Reading the interface between a minibinder and a DUF1684 protein

The target is a bacterial DUF1684 domain-containing protein, and the sequence used here may represent a single domain of it.

Target sequence: MSGCGRRPAEDLSQANDPVVRARKEKDQAFRSGPDSPLPEEERGRFRGLEYFPVSPQYQFRVKLARYERPLELRMATNTSEERRALRYGYFEFQLQGKTCRLQVYKVFEDNESGGSSLFIPFRDATSGRETYGGGRYIDLAENTTGIYDLDLNRAYNPFCAYGRDYSCPLPPSENTLPAAVLAGEKVHRRGF

Its binding site is assembled from helices, strands and loops, and mixes aromatic and aliphatic side chains with polar and charged ones. The binder is a 64-residue miniprotein with three helices.

Starting binder sequence: MLTFEELKEIVWRYSMGNQDKNLLLFRANRLLQEAQRDPKKRKELVKELREVAKEIERIYRKKQ

Co-folded model of the target and the binder:
């Protein structure tokens, strides 16, 4: 047992936060990855994506309320195209003294064995101001307990926030939260 | 060999989410939009899109 030194700062800091770590990995992929959505002329001056500080007030432990008869719908995009989706359930939680509800969508896939992705596109009071006007996304993996850690600090920008030539799902109007969500990714400024 | 419409369906299936983890989906969506917009370039773009879509399916289909 020769490794007796401790790791003092890492054990007590935000640096061990999986959200903070994922943000740093995303910045690296944007700066230098082969599939970066940033235009080539922006990569040299890219200083990282902008985020609100991670805050526990935007973390919720919630049960997915599943609909008995999930509605199939065509989710609008920023183009003339639509995406097939299933309105699968919803989360309900309290934020800033307000009852908030987020509809949770399932993407139709050929995977019928479970473990499907859950998709939560949303807008809030920051949309078009501090955050991307087309809304932001949260992804969850469907689990067997039905209890989820809904962490709005994980809200991220659609690809469309980084360029004009993509087709991205738009949050349905029912997923516009009545509060400012000061968590997650902020609007990206594209070199003006 | 997959048609352009079948390639579009593959890319869209996996791009309803996942846009913060795998930037290959960004490249695929870009190729789709360029191919849709410019018929003169479509053949070359679809050739590249087939390779990208195959890799996307390899990544995501086997995780089920």
């Amino acid at each position: 047992m020769s490794g007796c030194g401790r790791r003092p700062a890492e054990d007590l800091s935000q640096a061990n936060d999986p959200v903070v770590r994922a943000r740093k990995e995303k910045d690296q992929a944007f700066r230098s990855g082969p599939d970066s959505p940033l235009p080539e002329e922006e990569r040299g001056r890219f200083r990282g994506l902008e985020y609100f500080p991670v805050s526990p007030q935007y973390q919720f432990r919630v049960k997915l309320a599943r609909y008995e008869r999930p509605l199939e719908l065509r989710m609008a995009t920023n183009t003339s195209e639509e995406r097939r989706a299933l309105r699968y359930g919803y989360f309900e939680f309290q934020l800033q003294g307000k009852t908030c509800r987020l509809q949770v969508y399932k993407v139709f896939e050929d995977n019928e064995s479970g473990g499907s992705s859950l998709f939560i596109p949303f807008r809030d009071a920051t949309s078009g101001r501090e955050t991307y006007g087309g809304g932001r996304y949260i992804d969850l993996a469907e689990n067997t307990t039905g209890i989820y850690d809904l962490d709005l600090n994980r809200a991220y920008n659609p690809f469309c926030a980084y360029g004009r030539d993509y087709s991205c799902p738009l949050p349905p109007s029912e997923n516009t939260l009545p509060a400012a969500v000061l968590a997650g990714e902020k609007v990206h400024r594209r070199g003006f | 060999m997959l048609t352009f419409e079948e390639l579009k369906e593959i890319v869209w299936r996996y791009s309803m989410g996942n846009q913060d983890k795998n930037l290959l989906l960004f490249r695929a969506n870009r190729l789709l939009q360029e191919a849709q917009r410019d018929p003169k370039k479509r053949k070359e773009l679809v050739k590249e899109l087939r390779e990208v879509a195959k890799e996307i399916e390899r990544i995501y289909r086997k995780k089920q």

Nothing here has been measured in a laboratory: the structures and all effects on binding are computed predictions. Each variant makes one edit to the running best, initially the starting design, and is compared with it.

What happens with F26N, which puts a small amide in place of an aromatic ring in the binder's second helix?

Prediction: The variant ranks far worse. The binder's Phe26 rests against Ser36, Pro37, Phe159 and Tyr166 of the target, whereas with asparagine the binder cannot be placed reliably. Proline and aromatic rings offer broad nonpolar faces, which a short polar group probably covers poorly. Phe26 stays.

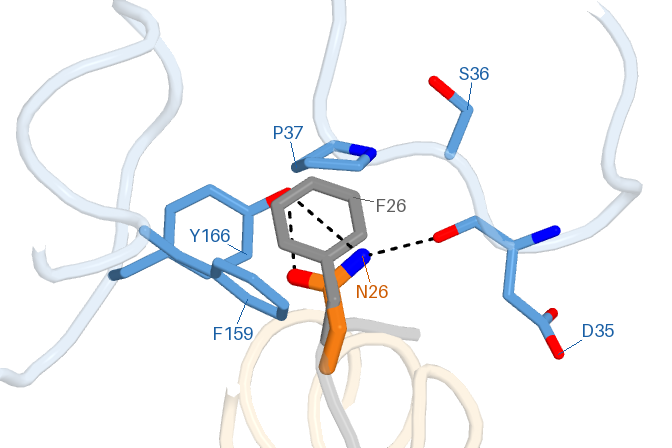
F26N, with the old side chain in gray, the new one in orange, and target residues including Pro37, Phe159 and Tyr166 in blue. These views use one predicted model apiece and draw its polar contacts as dashes; the text counts only contacts that most of the models share.

One position along, what does reversing a charge with R27E do?

Prediction: The modelled interaction gets much weaker. The binder's Arg27 forms a salt bridge with the target's Asp35, and the variant has no dependable bound arrangement. A likely reason is that glutamate turns an attraction into a repulsion between acids. Arginine is kept.

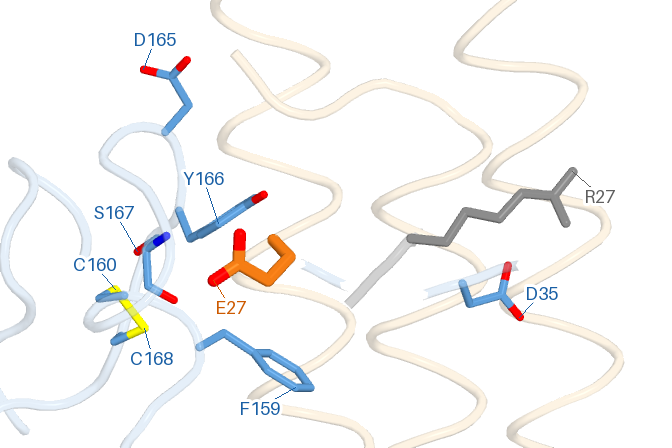
R27E laid onto the earlier design's pose, with target residues including Asp35, Asp165 and Tyr166.

How about Q19M, a nonpolar replacement in the loop after the binder's first helix?

Prediction: This ranks far worse and is dropped. The binder's Gln19 lies against target Tyr137 and Phe159 and hydrogen bonds to the Phe159 backbone. With methionine, the binding geometry is uncertain. Its reach is similar but it lacks the amide, which suggests that the hydrogen bond matters as well as the fit.

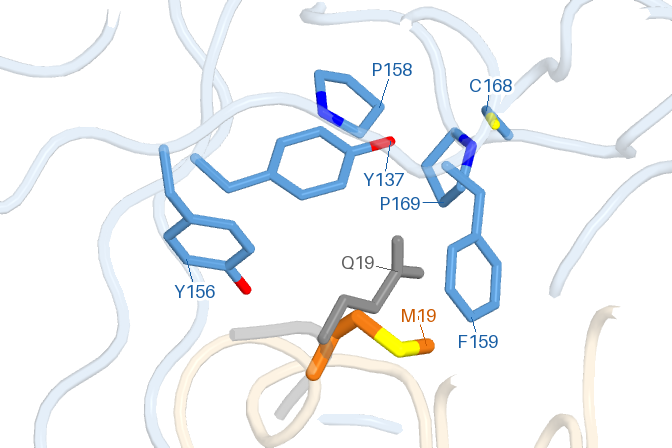
Q19M among the target's Tyr137, Tyr156, Pro158 and Phe159.

Back in the second helix, how does F26L fare, exchanging one hydrophobic side chain for another?

Prediction: Leucine ranks far worse. Where the binder's Phe26 spans target Ser36, Pro37, Phe159 and Tyr166, the variant finds no settled position. Hydrophobicity alone seems insufficient, and the size and flat face of the ring probably count too. Phenylalanine remains.

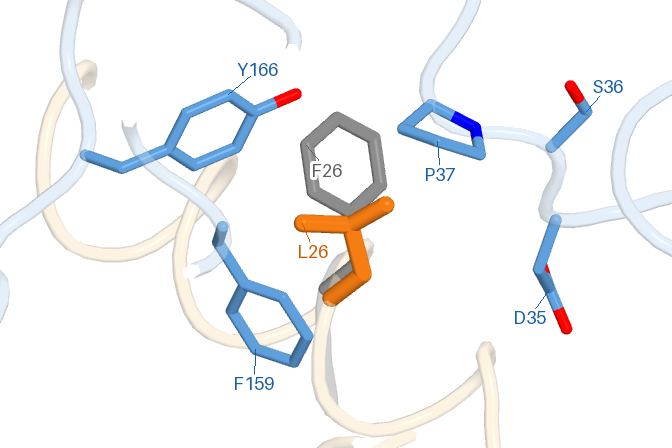
F26L beside the target's Ser36, Pro37, Phe159 and Tyr166.

What follows when R13A trims a long, basic side chain in the first helix?

Prediction: A much weaker modelled interaction follows, so Arg13 remains. This binder arginine leans on the target's Glu109, and no convincing complex emerges without it. Alanine presumably lacks the reach, and perhaps the charge, to engage this acidic stretch.

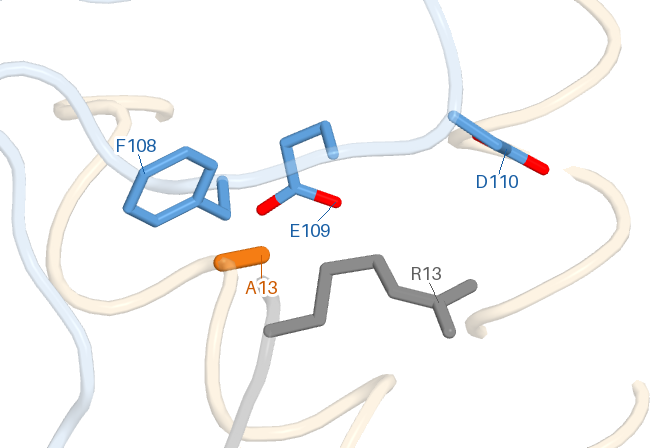
R13A laid onto the earlier design's pose, with the target's Phe108, Glu109 and Asp110.

What does Q33K do by adding a positive charge to the second helix?

Prediction: The ranking is about level, and the edit is not carried forward. The binder's Gln33 touches target Asp165 and Tyr166. Lysine keeps only the Asp165 contact, while the binder's Arg37 loses its salt bridge to that aspartate. Apparently these particular contacts are not decisive.

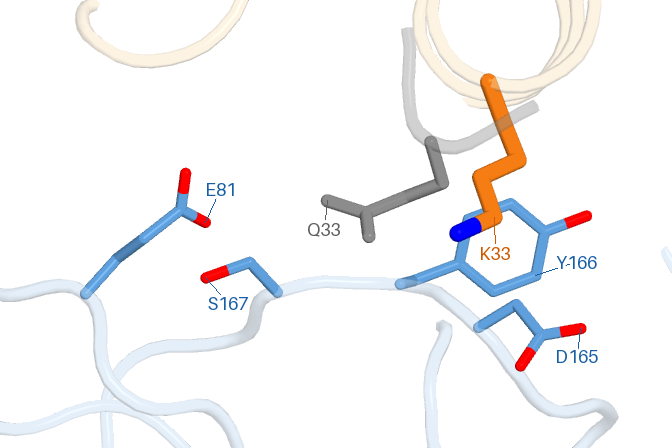
Q33K near the target's Glu81, Asp165, Tyr166 and Ser167.

And R30Q, which removes a positive charge one helical turn earlier?

Prediction: The modelled interaction weakens sharply, and arginine is retained. The binder's Arg30 only grazes target Tyr166, yet with glutamine the bound arrangement becomes doubtful. So faint a contact does not explain so large a change.

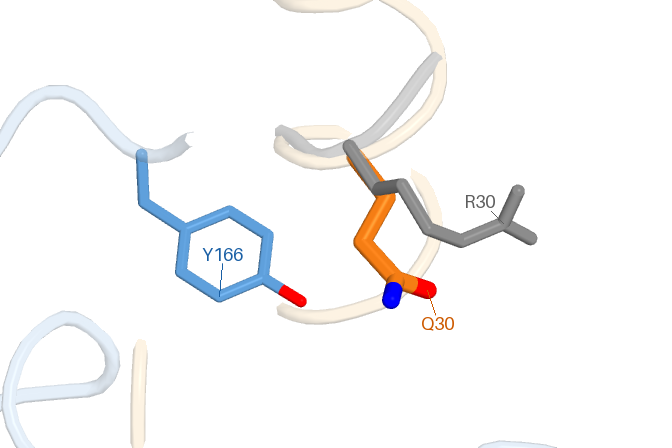
R30Q laid onto the earlier design's pose, with the target's Tyr166.

What about F26K, which offers a long carbon chain with a charged tip in place of the ring?

Prediction: It ranks far worse and is set aside. The packing of binder Phe26 on target Ser36, Pro37, Phe159 and Tyr166 gives way to an unreliable complex. Like asparagine and leucine, lysine has no aromatic face, and its charge may be costly in this largely nonpolar patch.

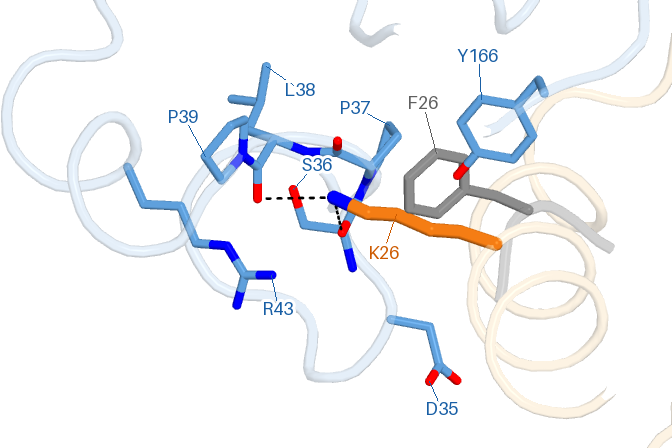
F26K with target residues including Asp35, Pro37, Arg43 and Tyr166.

In the binder's loop, N22Q lengthens an amide side chain by one methylene group. What is the effect?

Prediction: The variant ranks much worse, so Asn22 stays. This binder asparagine merely brushes target Phe159, and glutamine leaves the binder's placement uncertain. The contacts offer little explanation. Asparagine often caps the start of a helix, so it may be shaping the binder itself.

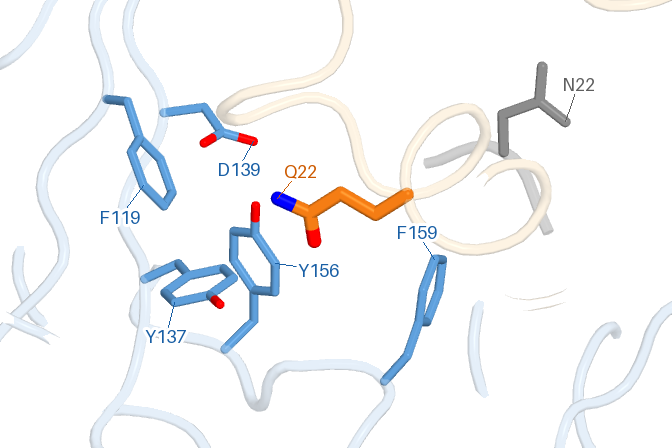
N22Q laid onto the earlier design's pose, with target residues including Tyr137, Tyr156 and Phe159.

S15T adds one methyl group at the end of the first helix. How does that compare?

Prediction: The modelled interaction gets stronger, and this variant becomes the running best. The binder's Ser15 has no consistent contact with the target, whereas threonine reaches target Phe159. Elsewhere, binder Asp20 gains target Lys26, binder Leu23 trades target Pro37 for Ser36, and binder Phe26 trades target Ser36 for Phe30. The methyl plausibly adds nonpolar contact, although the wider resettling may matter as much.

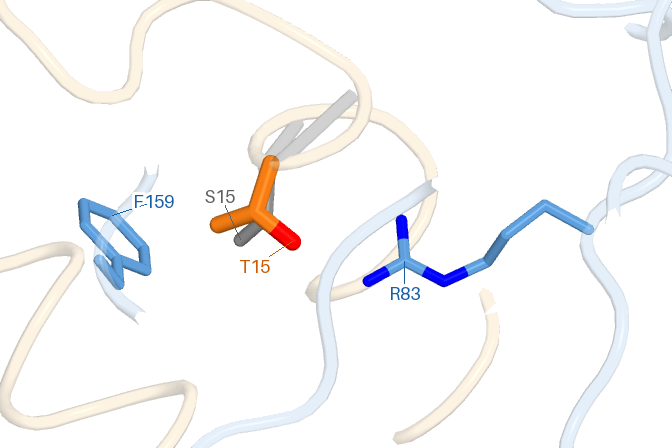
S15T with the target's Arg83 and Phe159.

With Thr15 in place, what comes of D20N, which neutralizes an acid in the loop?

Prediction: The ranking hardly moves, and aspartate is kept. The binder's Asp20 sits against target Lys26 and Tyr156. Asparagine holds only Tyr156, and binder Trp12 loses its packing on target Glu81. The negative charge appears to bring little net benefit.

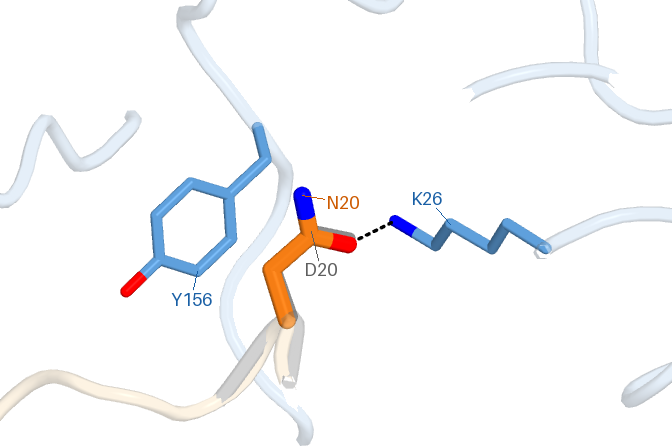
D20N with the target's Lys26 and Tyr156.

What if D20E keeps that charge and lengthens the side chain?

Prediction: This ranks far worse and is discarded. The binder's Glu20 keeps both contacts of Asp20 and adds a salt bridge to target Lys26, while binder Asn18 gains a hydrogen bond to target Ser117. However, binder Trp12 and Met16 lose their packing on target Glu81 and Arg83, respectively. Since the similarly sized asparagine is tolerated, the extra length may be what unsettles the fit. A new salt bridge has to be weighed against changes across the whole interface.

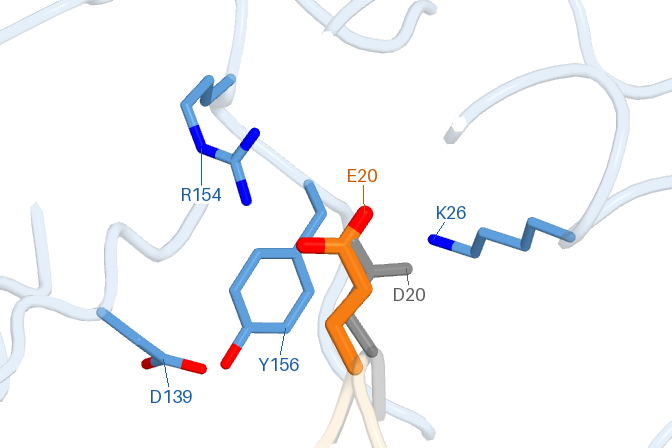
D20E among the target's Lys26, Asp139, Arg154 and Tyr156.

How does the second helix respond to a proline, in F26P?

Prediction: The modelled interaction gets weaker, and Phe26 is retained. In the running best, this binder ring touches target Phe30, Pro37, Phe159, Tyr162 and Tyr166. Proline misses Phe30 and Tyr162, and binder Thr15 and Asn29 both come away from target Phe159. Reduced coverage is a likely cause, and proline may also strain the helix.

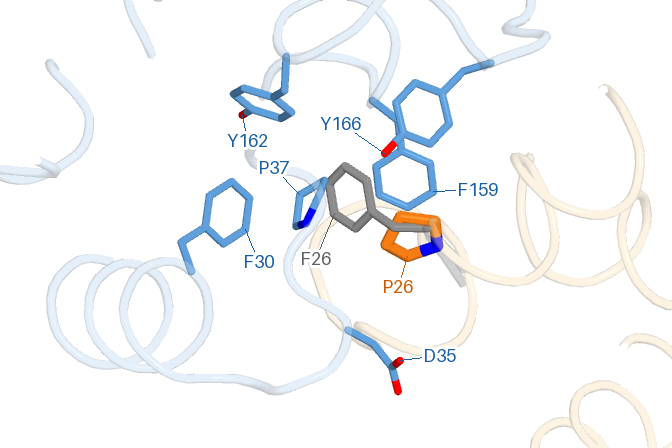
F26P with target residues including Phe30, Pro37, Phe159, Tyr162 and Tyr166.

Farther along that helix, what does Q36K change by replacing an amide with a basic group?

Prediction: It ranks about the same, so the running best stands. A hydrogen bond from binder Gln36 to target Glu81 becomes a salt bridge. Among other shifts, binder Met16 gains target Met75, and binder Thr15 exchanges packing on target Phe159 for a hydrogen bond to Arg83. Gains and losses may roughly cancel.

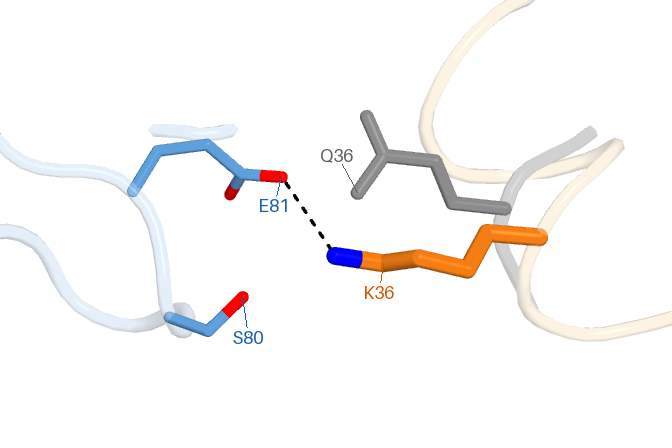
Q36K with the old binder laid onto the new pose, beside the target's Ser80 and Glu81.

What happens when L23A puts a smaller nonpolar residue at the start of the second helix?

Prediction: The modelled interaction becomes far weaker, and leucine stays. The binder's Leu23 nestles against target Ala29, Phe30, Asp35 and Ser36, while alanine yields no trustworthy complex. A lone methyl group is probably too small to fill that space.

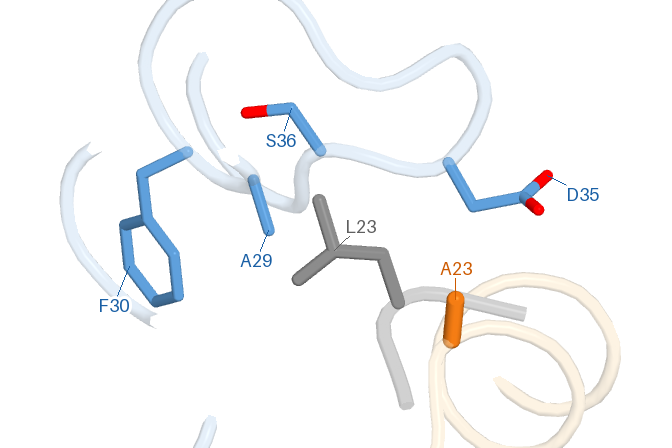
L23A with the target's Ala29, Phe30, Asp35 and Ser36.

Next door, L24P replaces leucine with proline. Where does that rank?

Prediction: It ranks better and becomes the running best, with Thr15 retained. The binder's Leu24 scarcely meets target Asp35, whereas proline settles against it. Binder Thr15 and Tyr60 gain hydrogen bonds to target Arg83 and Ser117, respectively, and binder Met16 gains target Met75. In exchange, binder Thr15, Leu23 and Arg27 give up packing on target Phe159, Ser36 and Asp35, respectively. Proline is often comfortable in the first turn of a helix, and here it may stiffen the junction with the loop in a useful shape.

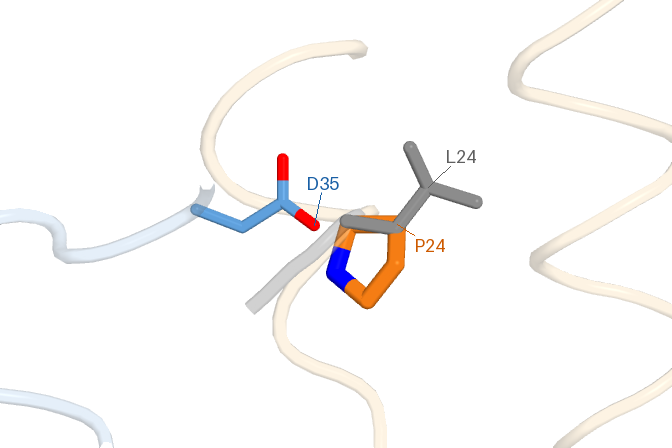
L24P beside the target's Asp35.

What does N29Y do by placing another aromatic ring on the second helix?

Prediction: The variant ranks worse and is not kept. The binder's Asn29 touches target Tyr166 and hydrogen bonds to the Ser167 backbone. Tyrosine spreads over target Asp165, Tyr166 and Ser167 but lacks that bond. Some packing appears elsewhere, yet binder Phe26 leaves target Tyr166, binder Trp12 leaves target Ser167, and binder Tyr60 loses its hydrogen bond to target Ser117. The larger ring seems to displace more useful contacts than it adds.

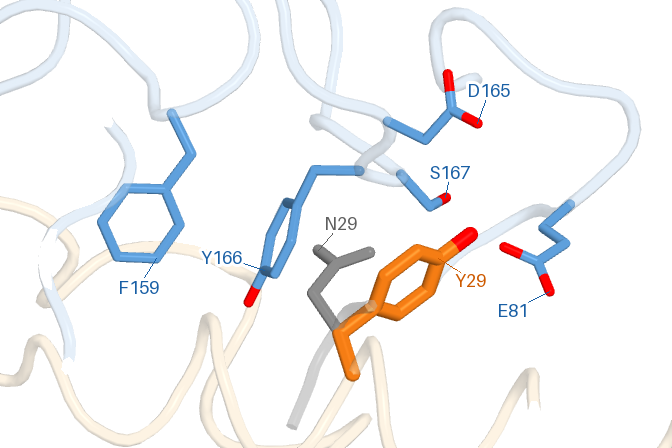
N29Y with target residues including Asp165, Tyr166 and Ser167.

The best design overall carries S15T and L24P. It ranks far better than the starting design, and its interface is predicted with confidence.

Final binder sequence: MLTFEELKEIVWRYTMGNQDKNLPLFRANRLLQEAQRDPKKRKELVKELREVAKEIERIYRKKQ

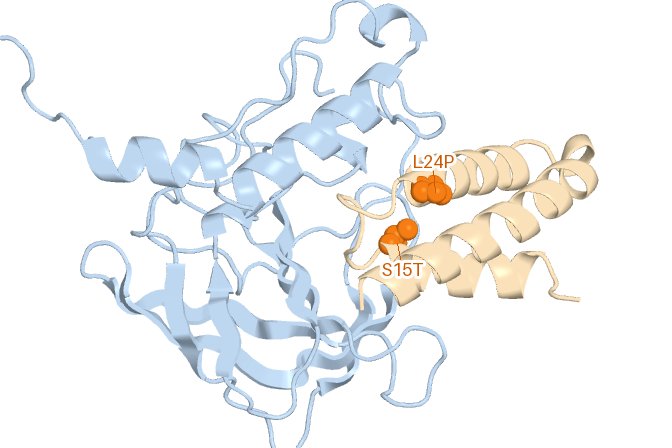
The whole final complex, with the target in pale blue, the binder in pale orange, and the side chains changed by S15T and L24P as orange spheres.

What, then, does this target want from a binder? On the binder's second helix, the predictions favor phenylalanine at position 26 over target Pro37, Phe159 and Tyr166, where asparagine, leucine, lysine and proline all rank worse. Around it they favor the bulk of binder Leu23 against target Ala29 and Phe30, binder Pro24 and a positive Arg27 at target Asp35, and the small amide of binder Asn29 at the backbone of target Ser167.

In the binder's first helix and loop, they favor a long, basic Arg13, which in the final complex pairs with target Glu112, and Thr15, which there hydrogen bonds to target Arg83. They also favor the amide of binder Gln19 at the backbone of target Phe159, and a short aspartate or asparagine at position 20. Binder Trp12, Met16 and Asn18 contribute packing or hydrogen bonds too, though no variant tests them.

The predictions argue against an acid facing target Asp35, against shrinking the nonpolar side chains at binder positions 23 and 26, and against trading hydrogen bonds to the target's backbone for nonpolar bulk. They give no reward for the salt bridges added at positions 20 and 36. They also favor leaving binder Asn22 and Arg30 alone, a reminder that a residue with little visible contact is not necessarily free to change.